User: A tyrosine with several binder side chains gathered around it marks this site on a bacterial ribbon-helix-helix domain-containing protein.

The target, possibly one domain of the protein, is: MTEQSHDMDQVSRSITINGRRTSIRMERSVWQSLSEIAENEEARLRDLIAMIDDIRGDNGLTASLRVFIINYYRAHSIMQPASATGGKKAGSPRIEAVLATLR

The starting minibinder, 94 residues long, is: DEEEEEEEDLDLDFDDEDDDEEEDGPEVAAAVRAAAREIRREYRRLYRPLLRSFRRFNRNGRLTPRDFRRLVIRAFRDEIRMAKRSVRRAARAA

Predicted structure:
Amino acid sequence: MTEQSHDMDQVSRSITINGRRTSIRMERSVWQSLSEIAENEEARLRDLIAMIDDIRGDNGLTASLRVFIINYYRAHSIMQPASATGGKKAGSPRIEAVLATLR
Amino acid sequence: DEEEEEEEDLDLDFDDEDDDEEEDGPEVAAAVRAAAREIRREYRRLYRPLLRSFRRFNRNGRLTPRDFRRLVIRAFRDEIRMAKRSVRRAARAA
């Protein structure tokens, strides 16, 4: 059993993005942070990654994901939850606002 | 006058040398340096609020503050490189 003592270790995962199976290699901490954000926003991890992949242009995917994570935490205190009462069909306003700053 | 927890040293000594910088004209080189300086200043300012936000949203305890600090530094480097690429791309389109 390989002990992984650092969250910055590279981890490869296969994930379906926009109907295409994609193998992504990223630091463990990136995977963990994206999972936390997805859980906070009641979004699927694959959907979050797909949204960032769509807007990154010619920037690297892993780089774009790291920048997204930091911008999410930077912007959090000024964003409100989607709605305490009406979040059942809505997307994630916090994710969308951060994506807009990345374009 | 800080009432927040003491701030860990955020090492942003980033030596990002790339081959394209030597080929930039004076105006593009100045814009690249200005963008990098602004991003560095911003990351130094935002680090304490970032940590507070991170602790609030890292409820499962998957990352330590040290791991998050490293992630911030890597994202800073990514933003520097993205900004440089964006400035150079705009100059070529002009």

How do they meet?

Reply: That tyrosine is target Tyr73, which forms a largely hydrophobic patch with Ile70. The binder's second and third helices cover it, and the loop between them lies near target Glu36. The third helix continues past target Arg66, Val67 and Ala63. All structures and outcomes here are computed, with nothing measured in a laboratory.

User: What does the first trial, S53G, do?

Reply: Computed binding goes down. Binder Ser53, on the second helix, rests against target Tyr73 and hydrogen-bonds to its backbone. Glycine has no side chain to do either and only grazes target Ser77. It may also loosen the helix.

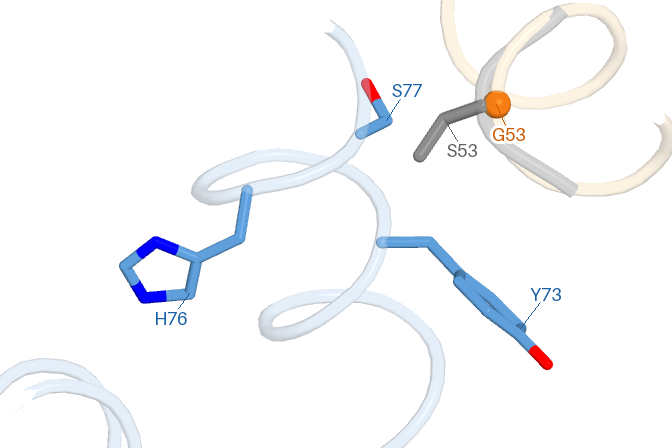
S53G near target Tyr73, His76 and Ser77, with the old side chain gray, the new residue orange and the target blue. Only one of the repeated predictions is pictured each time, with dashes for its possible hydrogen bonds; some don't hold up in repeat predictions, and the text doesn't count them.

User: What about S53Y with F57N and R70Y?

Reply: The combination comes out behind in the prediction. Binder Tyr53 gains a hydrogen bond to target His76 but loses the one to Tyr73. Binder Asn57 gives up phenylalanine's packing against both of those rings, and Tyr70 contacts target Glu27 in place of Met8. The lost aromatic packing may matter, though no replacement is isolated.

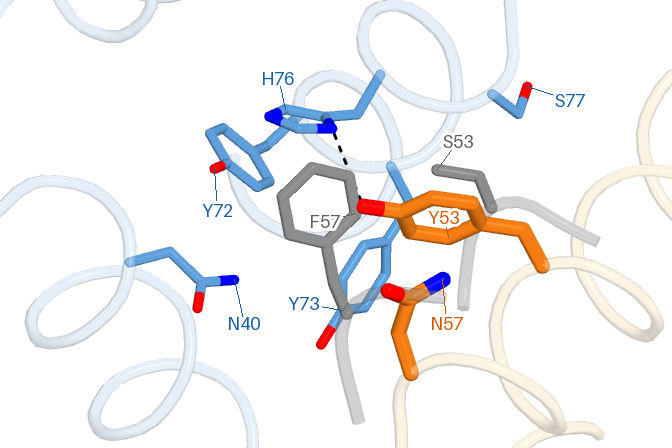
S53Y and F57N beside target Tyr73, His76 and Ser77.

User: How does D78L fare?

Reply: It is expected to be a much weaker binder. On the third helix, binder Asp78 touches target Ala63 and forms a salt bridge with Arg66. Leucine cannot pair with that charge, a likely reason for the drop, but the variant has no reliable placement from which to read new contacts.

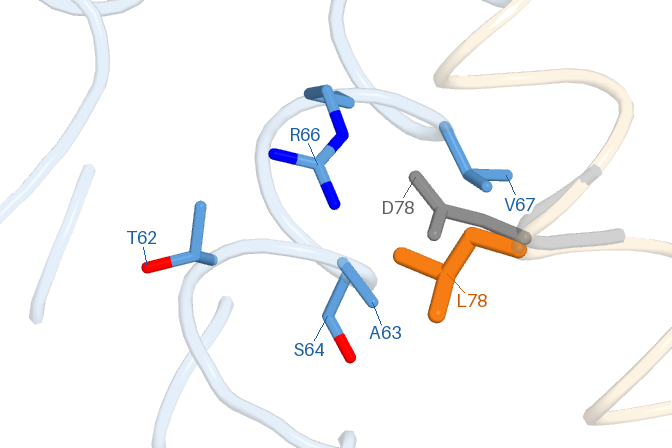
D78L laid onto the earlier design's pose, near target Ala63, Arg66 and Val67.

User: And E42Q, R62Y and A75V together?

Reply: The calculation strongly disfavors them and leaves the binding arrangement uncertain. In the working design, binder Glu42 pairs with target Arg74, binder Arg62 pairs with target Glu36, and binder Ala75 fits against target Arg66 and Ile70. Removing two salt bridges could hurt, as could crowding by the branched valine.

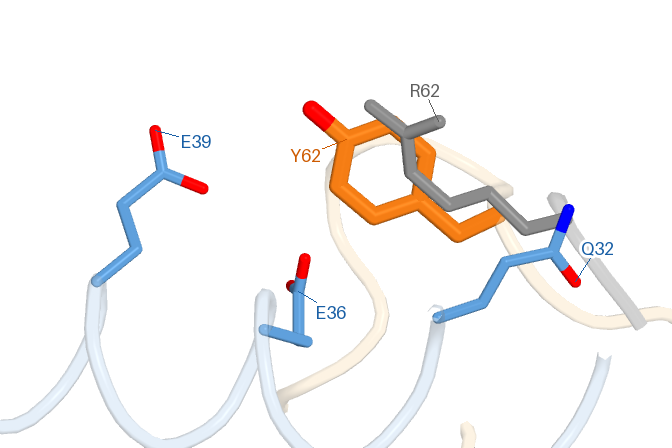
R62Y with target Gln32, Glu36 and Glu39.

User: What happens with R62H alone?

Reply: Predicted binding is about the same, and the replacement is not kept. The binder's loop arginine contacts target Gln32 and pairs with Glu36, whereas histidine only brushes them. That salt bridge therefore seems dispensable on its own.

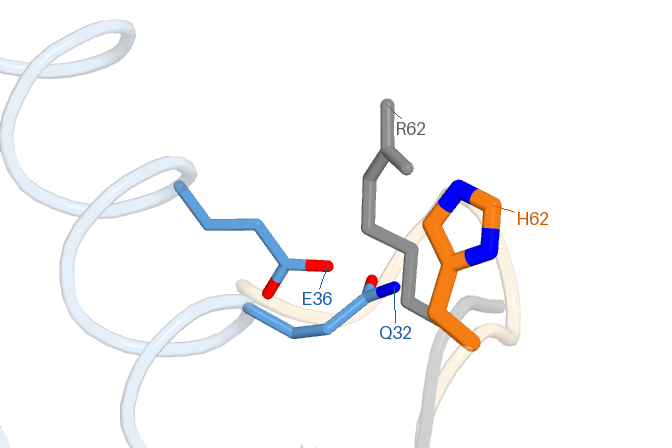
R62H beside target Gln32 and Glu36.

User: What does R59Y do in the same loop?

Reply: It comes out level in the prediction, so the working design stays. Arginine and tyrosine alike make only glancing contact with target Glu36. Elsewhere, binder Phe54 settles against target Tyr73 without evident benefit.

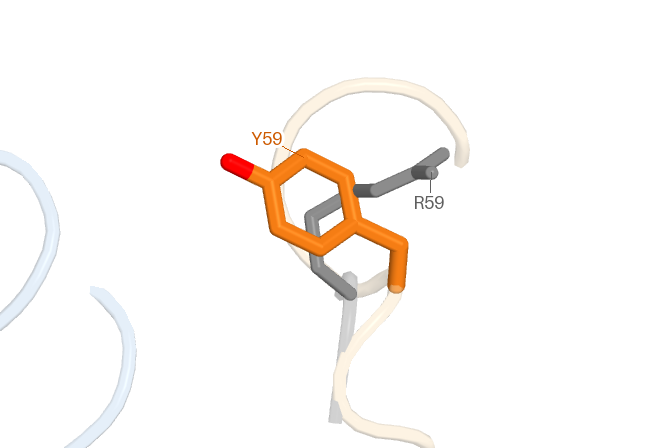
R59Y, with no target residue close enough to be drawn.

User: How about R70E, D78Y and M82H?

Reply: Computed binding goes down sharply, and no dependable docking emerges. In the working design, binder Arg70 touches target Met8, Asp78 pairs with target Arg66, and Met82 lies across target Asn59, Ala63, Ser64 and Val67. Losing the aspartate is a plausible cause, given D78L, but the other two replacements may contribute.

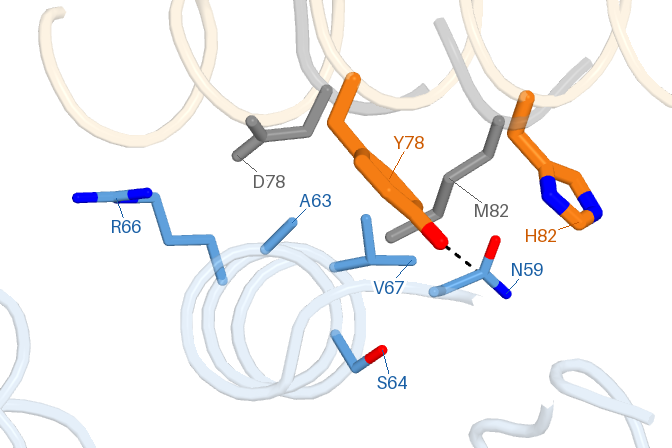
M82H and D78Y near target Asn59, Ala63, Arg66 and Val67.

User: What comes of Y43I, F57L and L63R?

Reply: This set is expected to reduce affinity greatly. It alters three packing contacts: binder Tyr43 on target Ile70, Phe57 on target Tyr73 and His76, and Leu63 on target Ser29 and Gln32. Removing two rings and adding a charge may spoil the fit, but the modelled complex is too uncertain to show how.

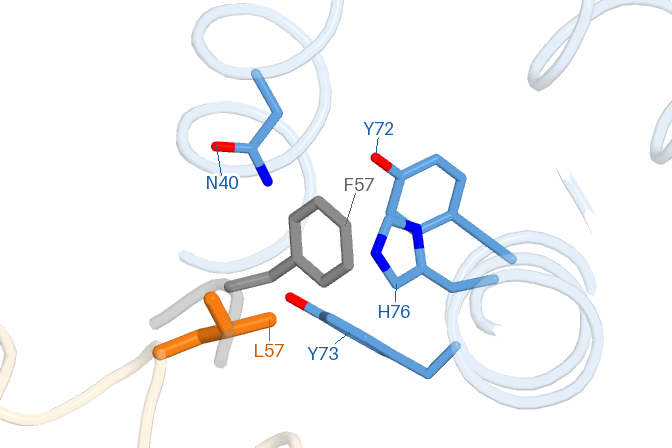
F57L laid onto the earlier design's pose, near target Asn40, Tyr73 and His76.

User: And E79Q, on the third helix?

Reply: It is disfavored by the calculation. Binder Glu79 leans on target Val67, which glutamine hardly reaches, and binder Asp67 and Arg70 lose their packing against target Asp7 and Met8. Glutamine is nearly glutamate's size, so a small shift of the helix may be responsible.

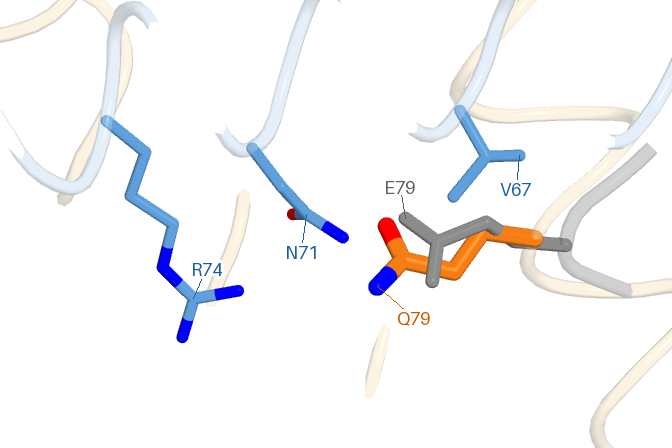
E79Q with target Val67, Asn71 and Arg74.

User: Where do L46F, N60L and M82L land?

Reply: They come out behind in the prediction. Binder Phe46 adds contact with target Ile70, but Leu60 cannot make asparagine's hydrogen bonds to target Glu36 and Glu39, and binder Arg62 loses its salt bridge. Binder Leu82 keeps only target Asn59 from methionine's patch. Either the polar losses or the reduced packing could explain the result.

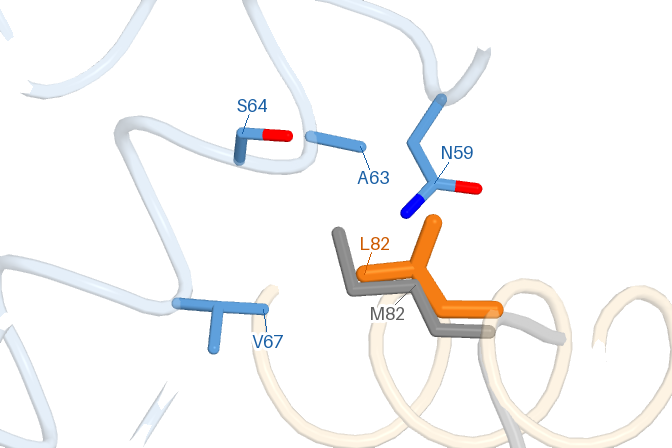
M82L beside target Asn59, Ala63, Ser64 and Val67.

User: What about T64S, D67A and M82F?

Reply: This variant is expected to be a stronger binder, and it becomes the working design with all three replacements. Binder position 64 has no lasting target contact before or after. Binder Ala67 still touches target Asp7 but removes a negative charge beside it. Binder Phe82 covers the same patch as methionine with a broader, more rigid side chain, and Phe54 gains contact with target Tyr73. Less repulsion and firmer packing are both plausible, and this trial cannot separate them.

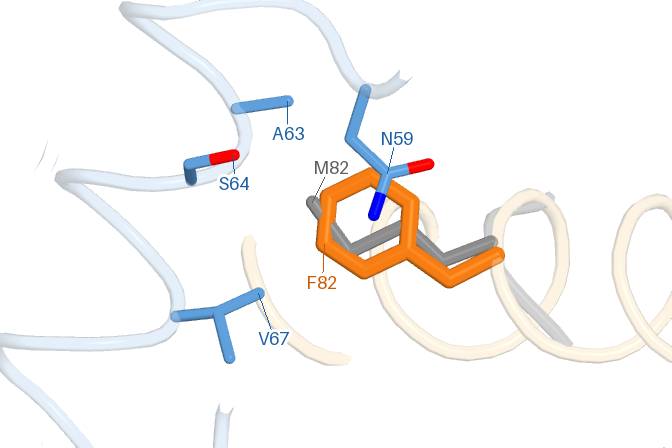
M82F beside target Asn59, Ala63, Ser64 and Val67.

User: How does L50S compare with that working design?

Reply: Computed binding holds steady, and leucine stays. Binder Leu50 lies against target Ile70, Tyr73 and Arg74, while serine only skims the surface. Binder Phe57 gains contact with target Pro81, but the contacts do not clearly explain why the loss costs so little.

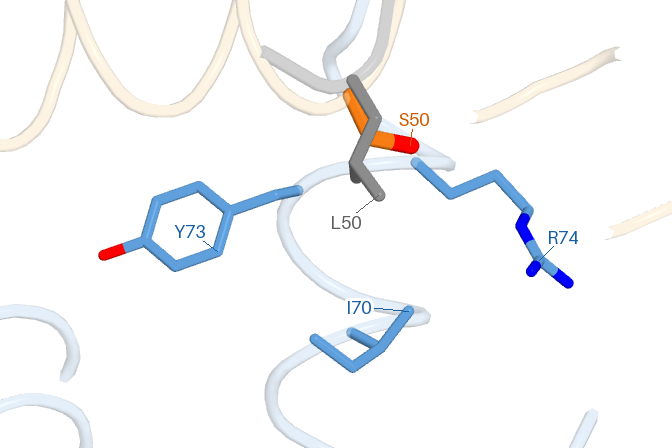
L50S near target Ile70, Tyr73 and Arg74.

User: What does F76I do?

Reply: It is expected to enhance affinity, and it joins the working design. Binder Phe76, on the third helix, has no persistent target contact, and isoleucine only just reaches target Ile70. Elsewhere, binder Tyr43 gains a hydrogen bond to target Arg74 and binder Arg62 settles against target Glu36, while binder Leu50 and Phe68 lose contact with target Ile70. The benefit may be indirect, with the smaller side chain letting the helices sit differently.

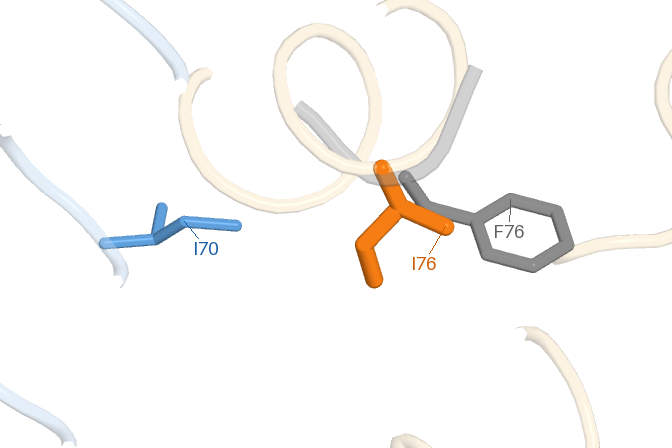
F76I with target Ile70.

User: And D1S, L50I and R74Q?

Reply: The calculation shows no real preference, so none is kept. Binder position 1 stays off the interface, and Ile50 keeps target Arg74 but loses Tyr73. Binder Gln74 trades a salt bridge with target Glu27 for a hydrogen bond and loses contact with target Met8. It also removes a positive charge near target Arg66, so the effects may cancel.

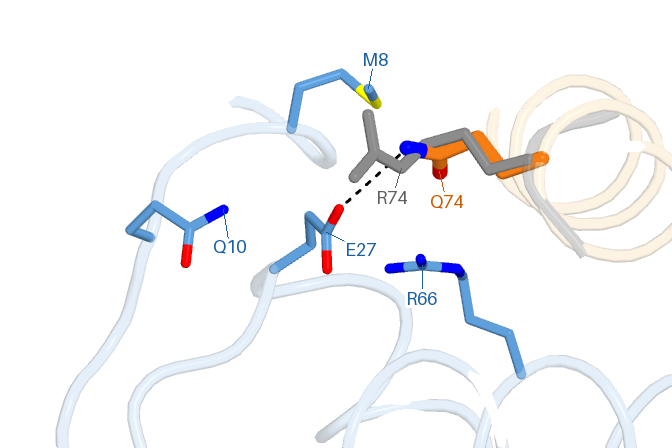
R74Q near target Met8, Glu27 and Arg66.

User: How does F57M turn out?

Reply: Expected affinity is essentially unchanged, and phenylalanine remains. Binder Met57 preserves the backbone hydrogen bond to target Asn40 and the packing against Tyr73 and His76, exchanging contact with target Met79 for Asn40 and Tyr72. A long, flexible hydrophobic side chain apparently can stand in for the ring.

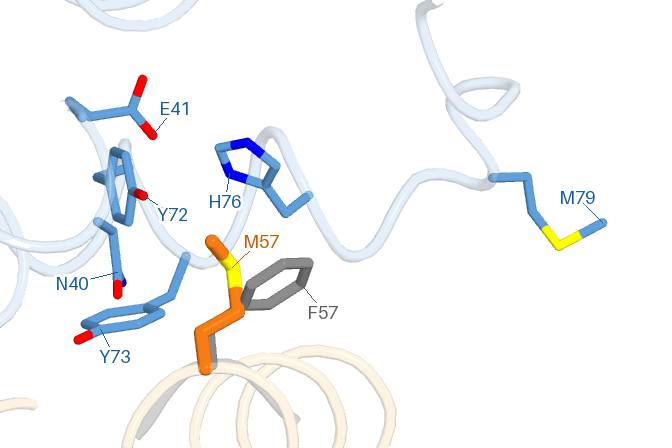
F57M among target Asn40, Tyr72, Tyr73, His76 and Met79.

User: What about I39V?

Reply: It ties with the working design in the prediction and is not adopted. Neither side chain at this spot on the binder's second helix holds a target contact, which probably explains why trimming a carbon matters little.

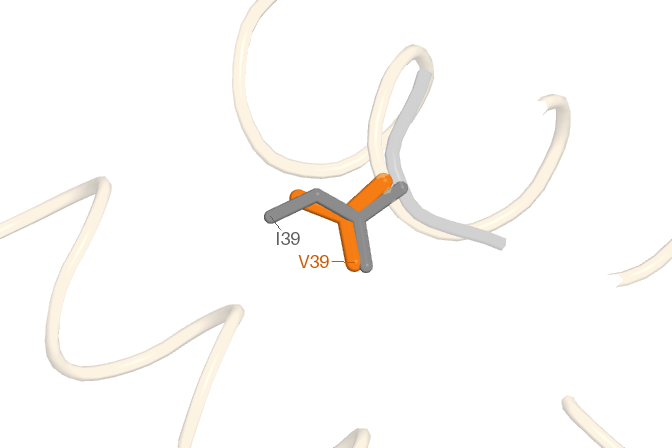
I39V, with no target residue near enough to be drawn.

User: And L46N?

Reply: Computed binding stays about where it is, and leucine is retained. Binder Leu46 rests on target Arg74, and the polar asparagine lets that contact go, suggesting that it contributes little.

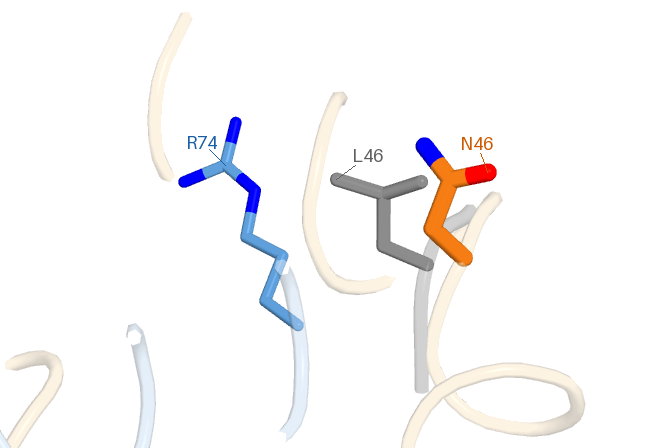
L46N with target Arg74.

User: What do D13N, A30R and E79Q give?

Reply: They come out even in the prediction and are not carried forward. Binder positions 13 and 30 do not engage the target. Binder Glu79 only grazes it in this working design, while Gln79 rests against target Val67, and binder Tyr43 gains a hydrogen bond to target Asn71. The earlier cost of E79Q may thus depend on the surrounding sequence, or be masked by its companions.

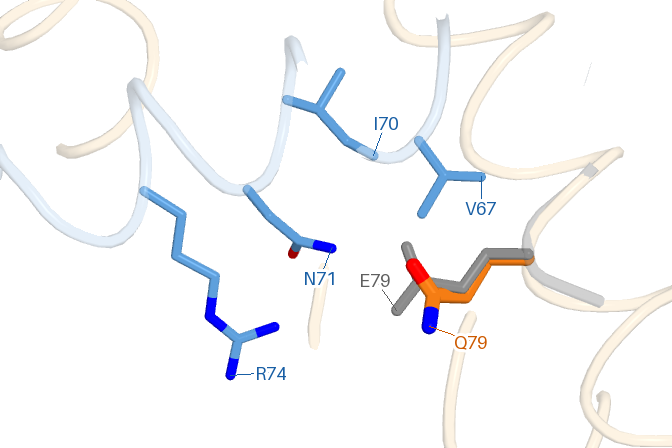
E79Q near target Val67, Ile70, Asn71 and Arg74.

User: Which design is best overall?

Reply: The calculation favors the one carrying T64S, D67A, F76I and M82F. It is expected to be a stronger binder than the start, and its interface is predicted with confidence.

Its sequence is: DEEEEEEEDLDLDFDDEDDDEEEDGPEVAAAVRAAAREIRREYRRLYRPLLRSFRRFNRNGRLSPRAFRRLVIRAIRDEIRFAKRSVRRAARAA

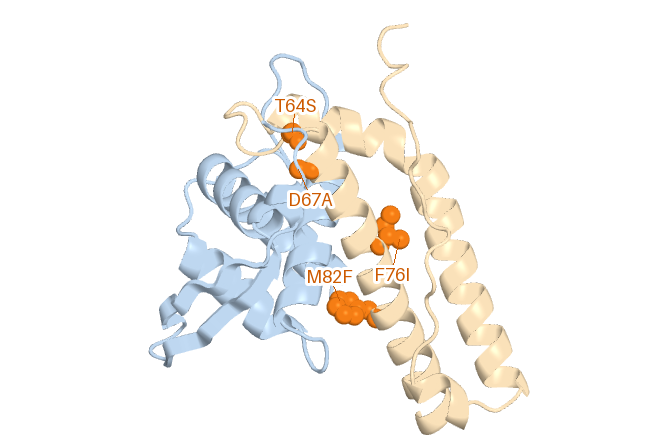
The whole final complex, with the target pale blue, the binder pale orange and side chains that differ from the start as orange spheres.

User: What does this target want from a binder?

Reply: The predictions favor hydrophobic cover over target Val67, Ile70 and Tyr73, anchored by polar contacts. Single replacements point most clearly to binder Asp78, facing target Arg66, and Ser53, bonding to the backbone of target Tyr73. They also favor isoleucine over phenylalanine at binder position 76 and accept phenylalanine or methionine at 57. Evidence from combined replacements, which is less certain, favors phenylalanine at 82 and an uncharged residue at 67, beside target Asp7. Binder positions 39, 46, 50, 59 and 62 each tolerate the single replacement tried there.

The predictions argue against removing the binder's negative charge at 78 or placing glycine at 53. More tentatively, they discourage shortening the side chain at 57 or giving up the loop's hydrogen bonds at 60.